Student: The target is a VCBS repeat-containing protein from Ktedonobacteria.

Target sequence: MPRTFQIDARVGHNEQGSTASHFIAQNLHGRILVIEMPGGDVTKARVYTGPQLYGKDDDLIPVTLQFQDVNHDGRPDMIVEFKDTRLIYANDGTGFRPASAADDGLQVLPVQ

Starting minibinder: SEKEERRKIREADELFDEIKREAKEGGVSEDLVDLHRALRRFWRKMERRGKATKKSAEAMIRLLGMLRDLVREEAAQ

Co-folded model of the target and the binder:
Amino acid sequence: MPRTFQIDARVGHNEQGSTASHFIAQNLHGRILVIEMPGGDVTKARVYTGPQLYGKDDDLIPVTLQFQDVNHDGRPDMIVEFKDTRLIYANDGTGFRPASAADDGLQVLPVQ
Amino acid sequence: SEKEERRKIREADELFDEIKREAKEGGVSEDLVDLHRALRRFWRKMERRGKATKKSAEAMIRLLGMLRDLVREEAAQ
Repeated sequence: MPRTFQIDARVGHNEQGSTASHFIAQNLHGRILVIEMPGGDVTKARVYTGPQLYGKDDDLIPVTLQFQDVNHDGRPDMIVEFKDTRLIYANDGTGFRPASAADDGLQVLPVQ
Repeated sequence: SEKEERRKIREADELFDEIKREAKEGGVSEDLVDLHRALRRFWRKMERRGKATKKSAEAMIRLLGMLRDLVREEAAQ
């Protein structure tokens, strides 16, 4: 059974002082889910729903996060990893949105 | 309204308890157990520090409700 993944990261979403944003990611009954709490503030929480996984035992796949600037706009983007898949959520300065691979082709820069 | 604030904080606490009971009864709420424990620990810390407010209680209630609904929808498939 996958454990809840948690990480703190500064992503420029109105974090105050030394308190980074807190992120929680989980495979919740086959649904990939990420919760962002800017500066640890639940009143600003955002929920990002990823894909529903339908395969046998896909509800057991762990989810991890990393943050890096993959489109060279100076803001760390959110990379959601599971089952050798990387989903990229672009940082627009106030939140994250799914990056469109079709809009950018399939050449969004990889993590190095 | 201090009275409304205390009422809303109590409502959040009751929702945490309700989700815990659903998990004990089995089924879909078991997937929430680890996440629920992490969120409840965070919420109790806010309460002890006097930082729980009507606004933060409302936000927590919305978050917990959304997560519970997601789990219930998946189980109904």

Tutor: Every structure and binding effect we discuss is a computational prediction, not a measurement.

Student: Would D31E/L67N/L70N be predicted to make this binder worse or better at binding the target?

Tutor: Worse. E31, in helix 2, forms a salt bridge with target R3 but sits near the like charge of target D59. In helix 3, N67 loosens leucine's packing on target L33, and N70 makes no lasting contact. Charge repulsion or lost hydrophobic contact could be responsible. The starting design remains our reference, the best so far.

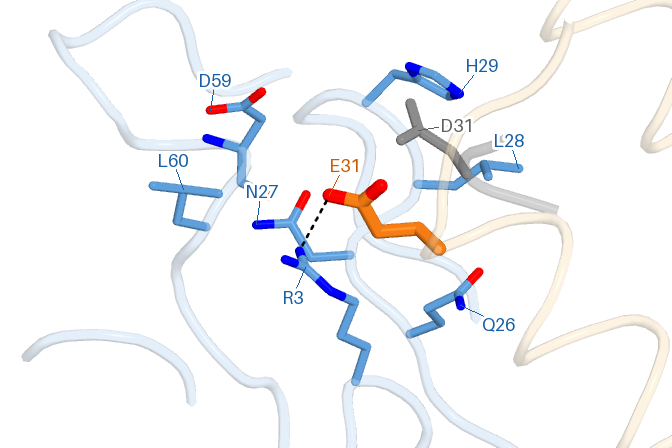
D31E near target R3, Q26 and D59, with the old side chain gray, the new one orange and target residues blue. Dashes in these pictures mark polar contacts in a single prediction; the text goes by what most predictions agree on, which may be fewer bonds.

Student: Does the L63V/L70F/E74N mutant gain or lose predicted affinity?

Tutor: It loses affinity. In helix 3, V63 only grazes the target, as leucine did, while F70 gains packing on target L28 and R31. N74 hydrogen-bonds to target H29 but gives up glutamate's salt bridge with R31. That may cost something, though the mutations' effects can't be separated.

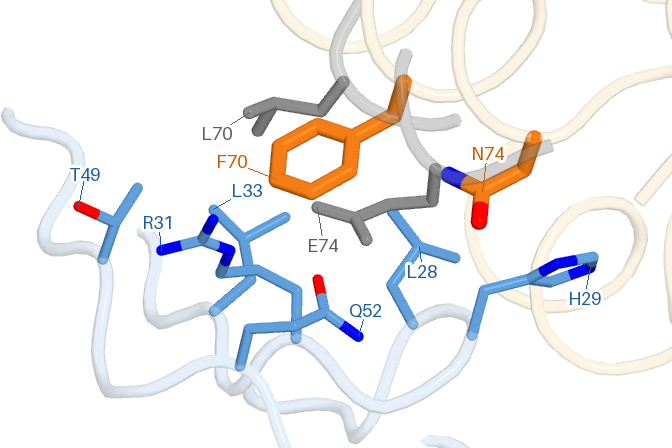
E74N and L70F near target L28, H29, R31 and Q52.

Student: True or false: M46Q would outperform the reference in predicted binding.

Tutor: True, and it becomes the reference. M46, in helix 2, had no stable contact, and Q46 just brushes target G40. Elsewhere, binder F42 gains packing on target V42 while M60 loses it, and binder D31 pairs with target R3. The benefit may be indirect.

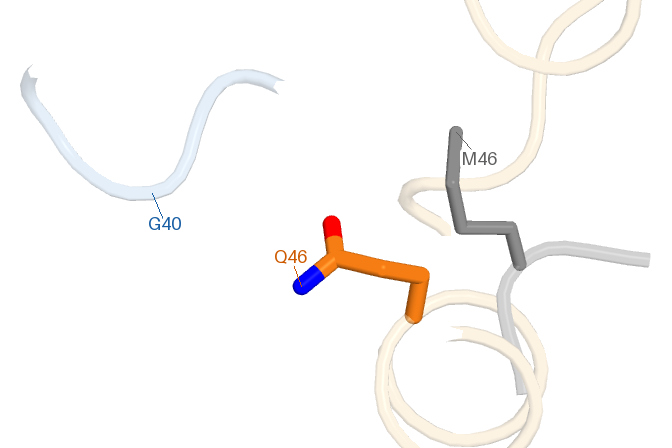
M46Q beside target G40.

Student: Would L32E/L35T/L70Y make predicted binding worse or better?

Tutor: Much worse. E32 and Y70 add hydrogen bonds to target H29 and R31, respectively. T35 settles on target Q26, whereas leucine lightly touched a patch including I24, L33 and I35. Plausibly, polar groups suit this greasy surface poorly, but no single mutation can be blamed.

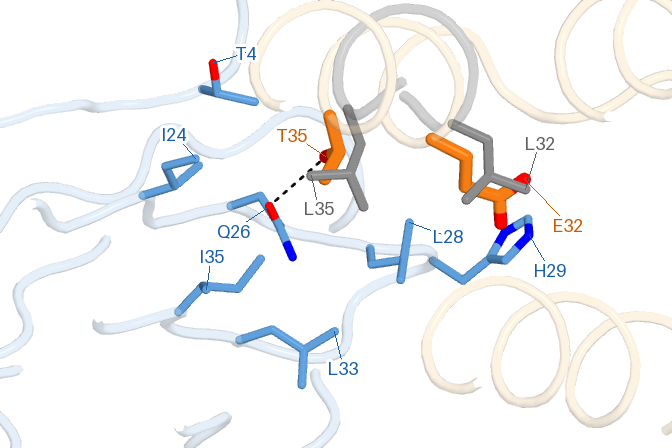
L35T and L32E near target I24, Q26, L28 and H29.

Student: Tell me whether L39Y is expected to gain or lose affinity.

Tutor: It loses a great deal. L39, in helix 2, lightly touches target I24 and I35, and with tyrosine no reliable bound arrangement emerges. The larger, hydroxyl-bearing ring probably doesn't fit there.

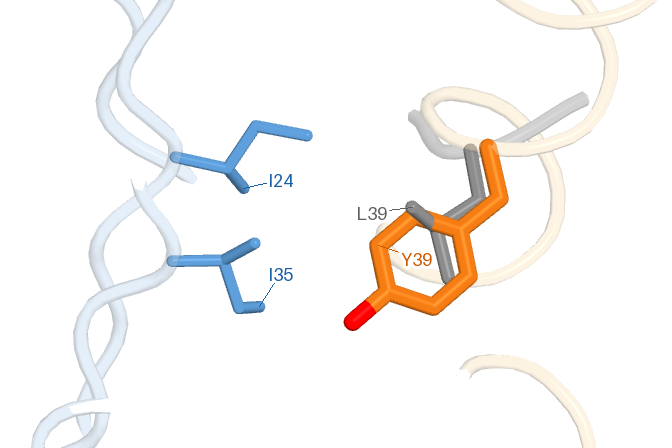
L39Y by target I24 and I35.

Student: True or false: D31A would beat the reference in modelled binding.

Tutor: True, so we carry it forward. Aspartate's salt bridge with target R3 goes, but alanine packs on target Q26, and binder L39 now packs on target I35. A small, neutral side chain may let helix 2 seat better, without placing an acid near target D59.

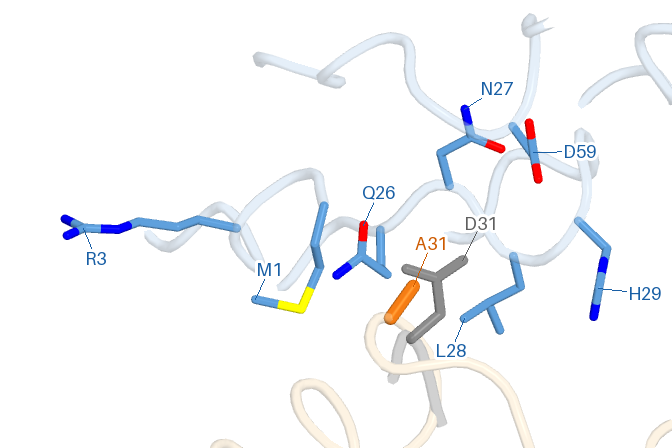
D31A near target R3, Q26 and D59.

Student: Hypothetically, would L63E make binding worse or better?

Tutor: Far worse, by prediction. L63 lies lightly against target I35, V42 and V47, and the glutamate mutant has no convincing docked structure. Burying a charge among those hydrophobic residues is likely costly.

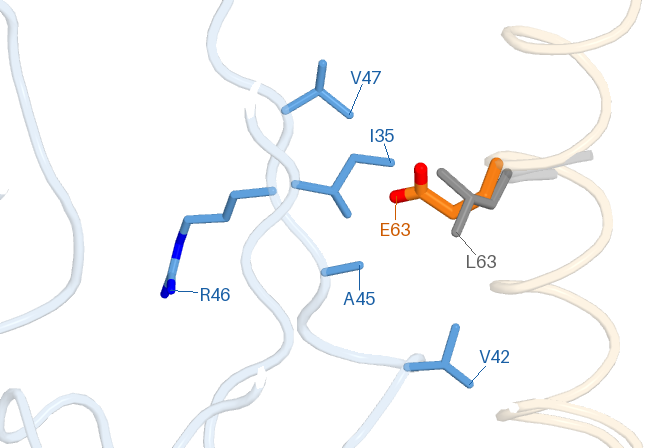
L63E near target I35, V42 and V47.

Student: Does L35I gain or lose computed affinity?

Tutor: It loses affinity. The backbone hydrogen bond to target T4 survives, but packing shifts from target L28 to I24. Both side chains are hydrophobic and equally large, so shape seems to matter.

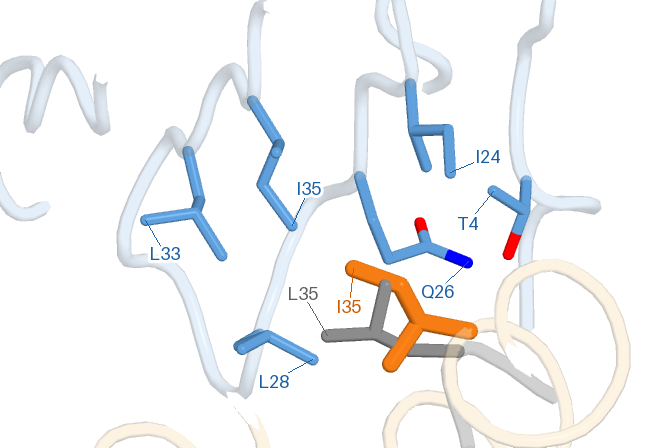
L35I near target T4, I24 and L28.

Student: True or false: K3A/F16L/G26A is predicted to outperform the reference.

Tutor: True, making it the new reference. All three lie in helix 1, without sustained target contact before or after. Binder F42 regains packing on target V42, while S29 and M60 lose contacts, which doesn't clearly explain the gain. Alanine favors helices more than glycine does, so the fold may be steadier, but that is a guess.

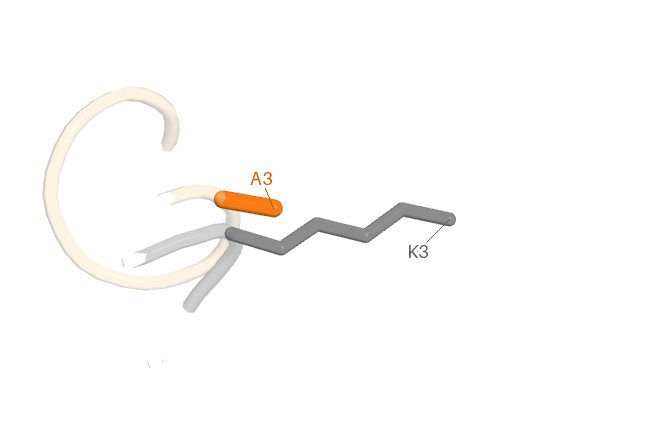
K3A, with no target residue close enough to draw.

Student: Would E30D/L32F/L63F be expected to worsen or improve binding?

Tutor: Worsen it, greatly. D30 and F32 keep their predecessors' packing on target M1 and L28, respectively. F63 spreads from target I35 to M37, A45 and V47, yet binder A31 loses its backbone hydrogen bond to target Q26. Added bulk may displace the helices.

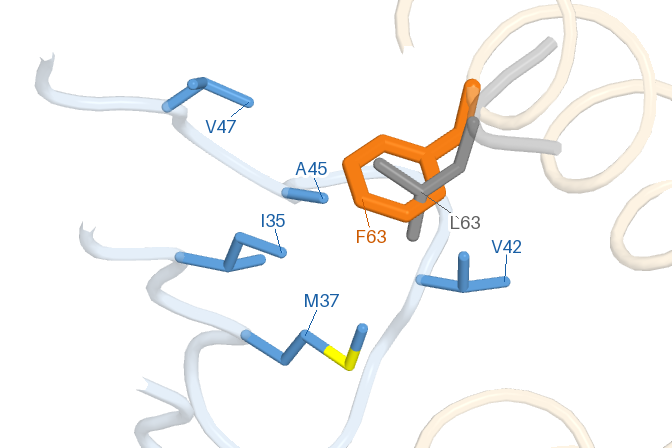
L63F, one of this mutant's changes, near target I35, M37, A45 and V47.

Student: Tell me whether S56V gains or loses predicted affinity.

Tutor: It loses heavily. Serine, in helix 3, skims target V42 and T43. Valine packs on V42, but binder D34 and A38 lose contacts with target T4, and F42 leaves target H22. The branched side chain may tilt the binder.

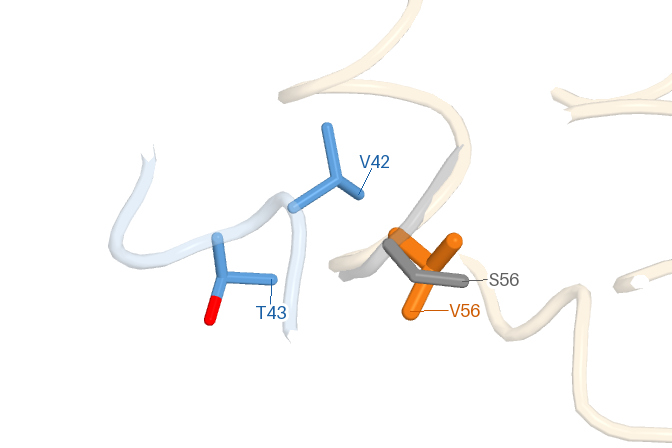
S56V beside target V42 and T43.

Student: True or false: L63F alone would outdo the reference in the predictions.

Tutor: False, it falls far behind. The ring again reaches beyond target I35 to A45 and V47, while binder D34 loses hydrogen bonds to target T4 and A31 stops packing on target Q26. This mutation is damaging by itself, perhaps by wedging the interface open.

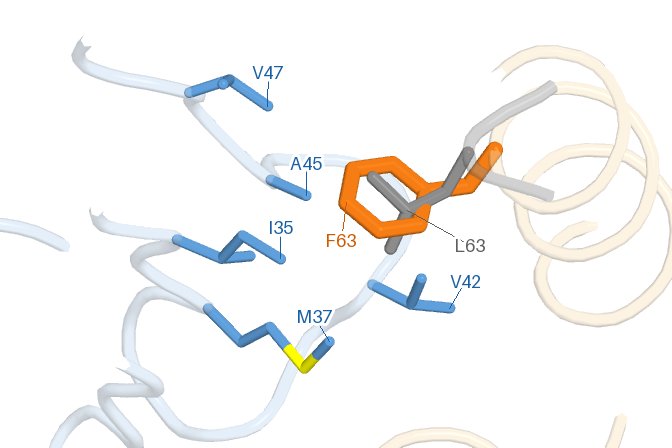
L63F near target I35, A45 and V47.

Student: Would K55A make modelled binding worse or better?

Tutor: Neither, so the reference stays. Lysine and alanine both merely brush target T43, suggesting that this helix 3 charge contributes little.

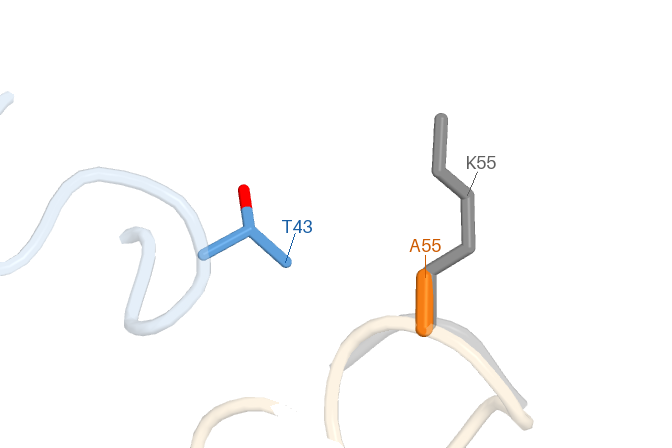
K55A beside target T43.

Student: Does E73Q gain or lose predicted affinity?

Tutor: Neither; it is about unchanged, and we don't keep it. Neither side chain at this helix 3 position holds a target contact, so the charge appears dispensable.

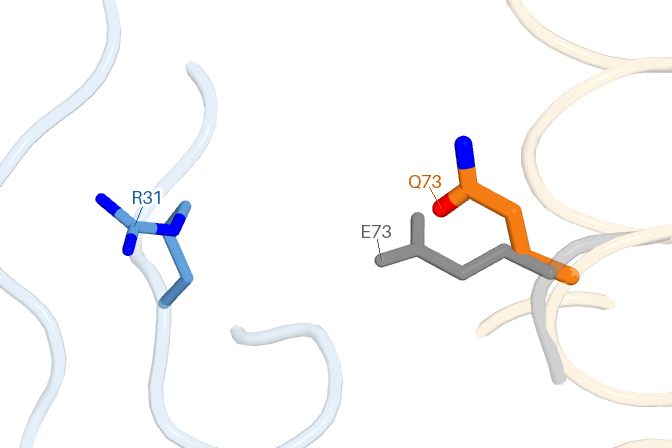
E73Q near target R31.

Student: True or false: A31G/L35E/F42L is expected to outperform the reference.

Tutor: False, it does far worse, with no dependable binding geometry. In the reference, A31 packs on target Q26, L35's backbone bonds to target T4, and F42 covers target H22, M37 and V42. Glycine could loosen helix 2, glutamate brings charge to a hydrophobic patch, and leucine covers less than phenylalanine. Any might contribute.

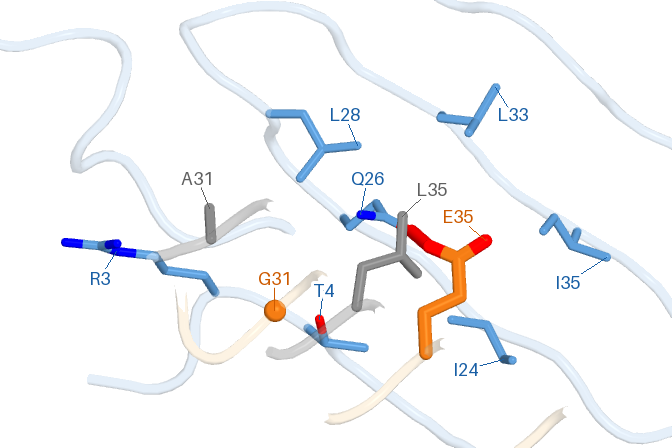
L35E and A31G near target T4, I24, Q26 and L28.

Student: Would A59V leave predicted binding worse or better?

Tutor: Much worse. Alanine, in helix 3, packs on target V42 and T43, whereas valine yields no trustworthy complex. There is probably no room for its extra methyl groups.

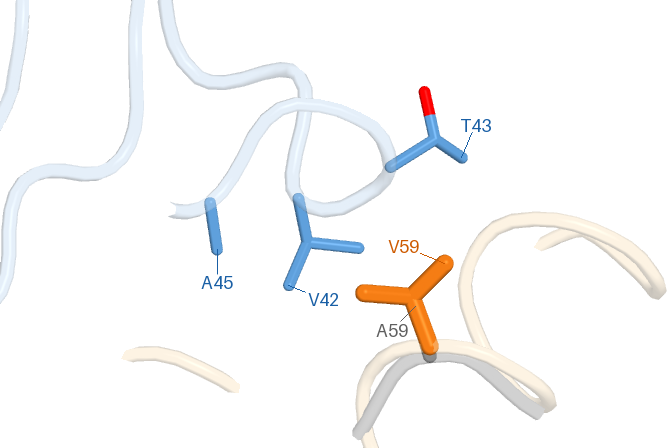
A59V against target V42 and T43.

Student: Tell me whether M60S gains or loses computed affinity.

Tutor: It loses a lot. Both residues make only glancing contact with target V42, so the contacts don't explain it. Methionine may support the binder's own core.

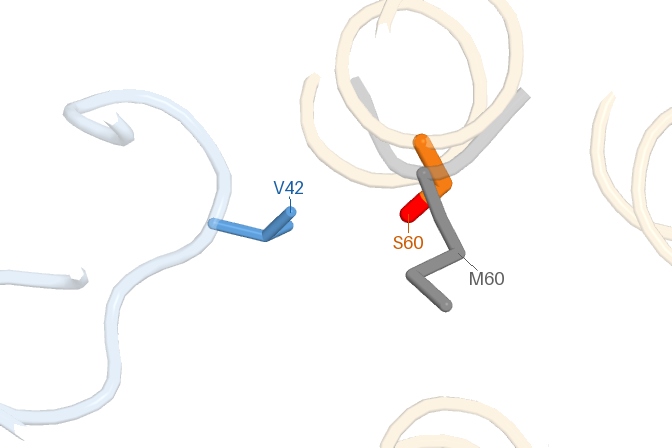
M60S near target V42.

Student: True or false: D34H would bind better than the reference in the model.

Tutor: False, they roughly tie, and D34 stays. Aspartate packs on target M1 and forms hydrogen bonds with T4. Histidine keeps the backbone link to T4 and bonds to target P2's backbone, perhaps offsetting the lost contacts, which include the backbone bonds from binder A31 and L35.

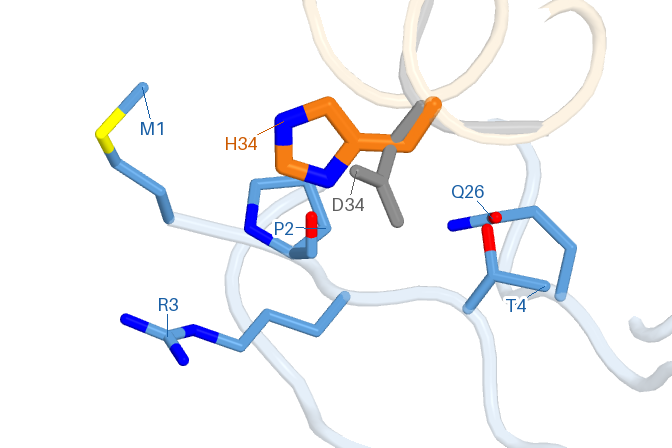
D34H near target M1, P2 and T4.

Student: Which design comes out best?

Tutor: The one carrying K3A/F16L/G26A/D31A/M46Q. It is predicted to bind far better than the starting design, with a confidently modelled interface.

Final sequence: SEAEERRKIREADELLDEIKREAKEAGVSEALVDLHRALRRFWRKQERRGKATKKSAEAMIRLLGMLRDLVREEAAQ

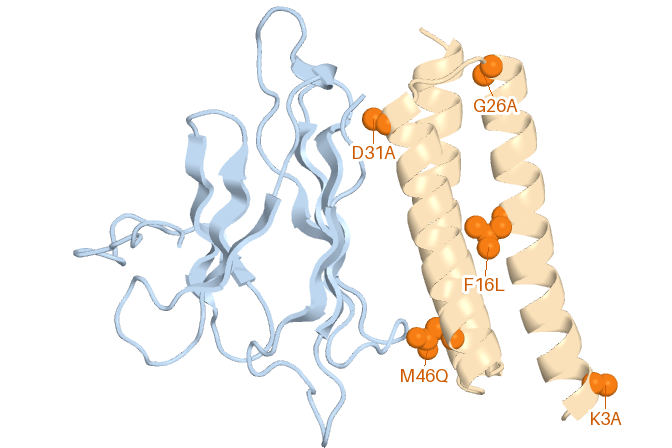
The final complex, with the target pale blue, the binder pale orange and the side chains that differ from the start as orange spheres.

Student: What does this target want from a binder?

Tutor: The predictions favor closely fitted hydrophobic side chains on helices 2 and 3. That means leucine at binder positions 39 and 63 against target I35, and at 35 too. Small residues suit the tight spots: A31 against target Q26, and S56 and A59 by target V42 and T43. Keep M60, and prefer glutamine to methionine at 46.

Binder L32 on target L28, F42 on target H22, M37 and V42, and M66 on target L33 and V47 also carry the interface, though none was changed alone. Hydrogen bonds come from binder D34 to target T4, where histidine is tolerated instead, and from binder E74 to target H29. The charges at 55 and 73 seem optional.

The predictions argue against aromatic rings at 39 or 63, charge at 63, isoleucine at 35, and valine at 56 or 59. Extra contact at one position is a poor trade if it unseats the rest.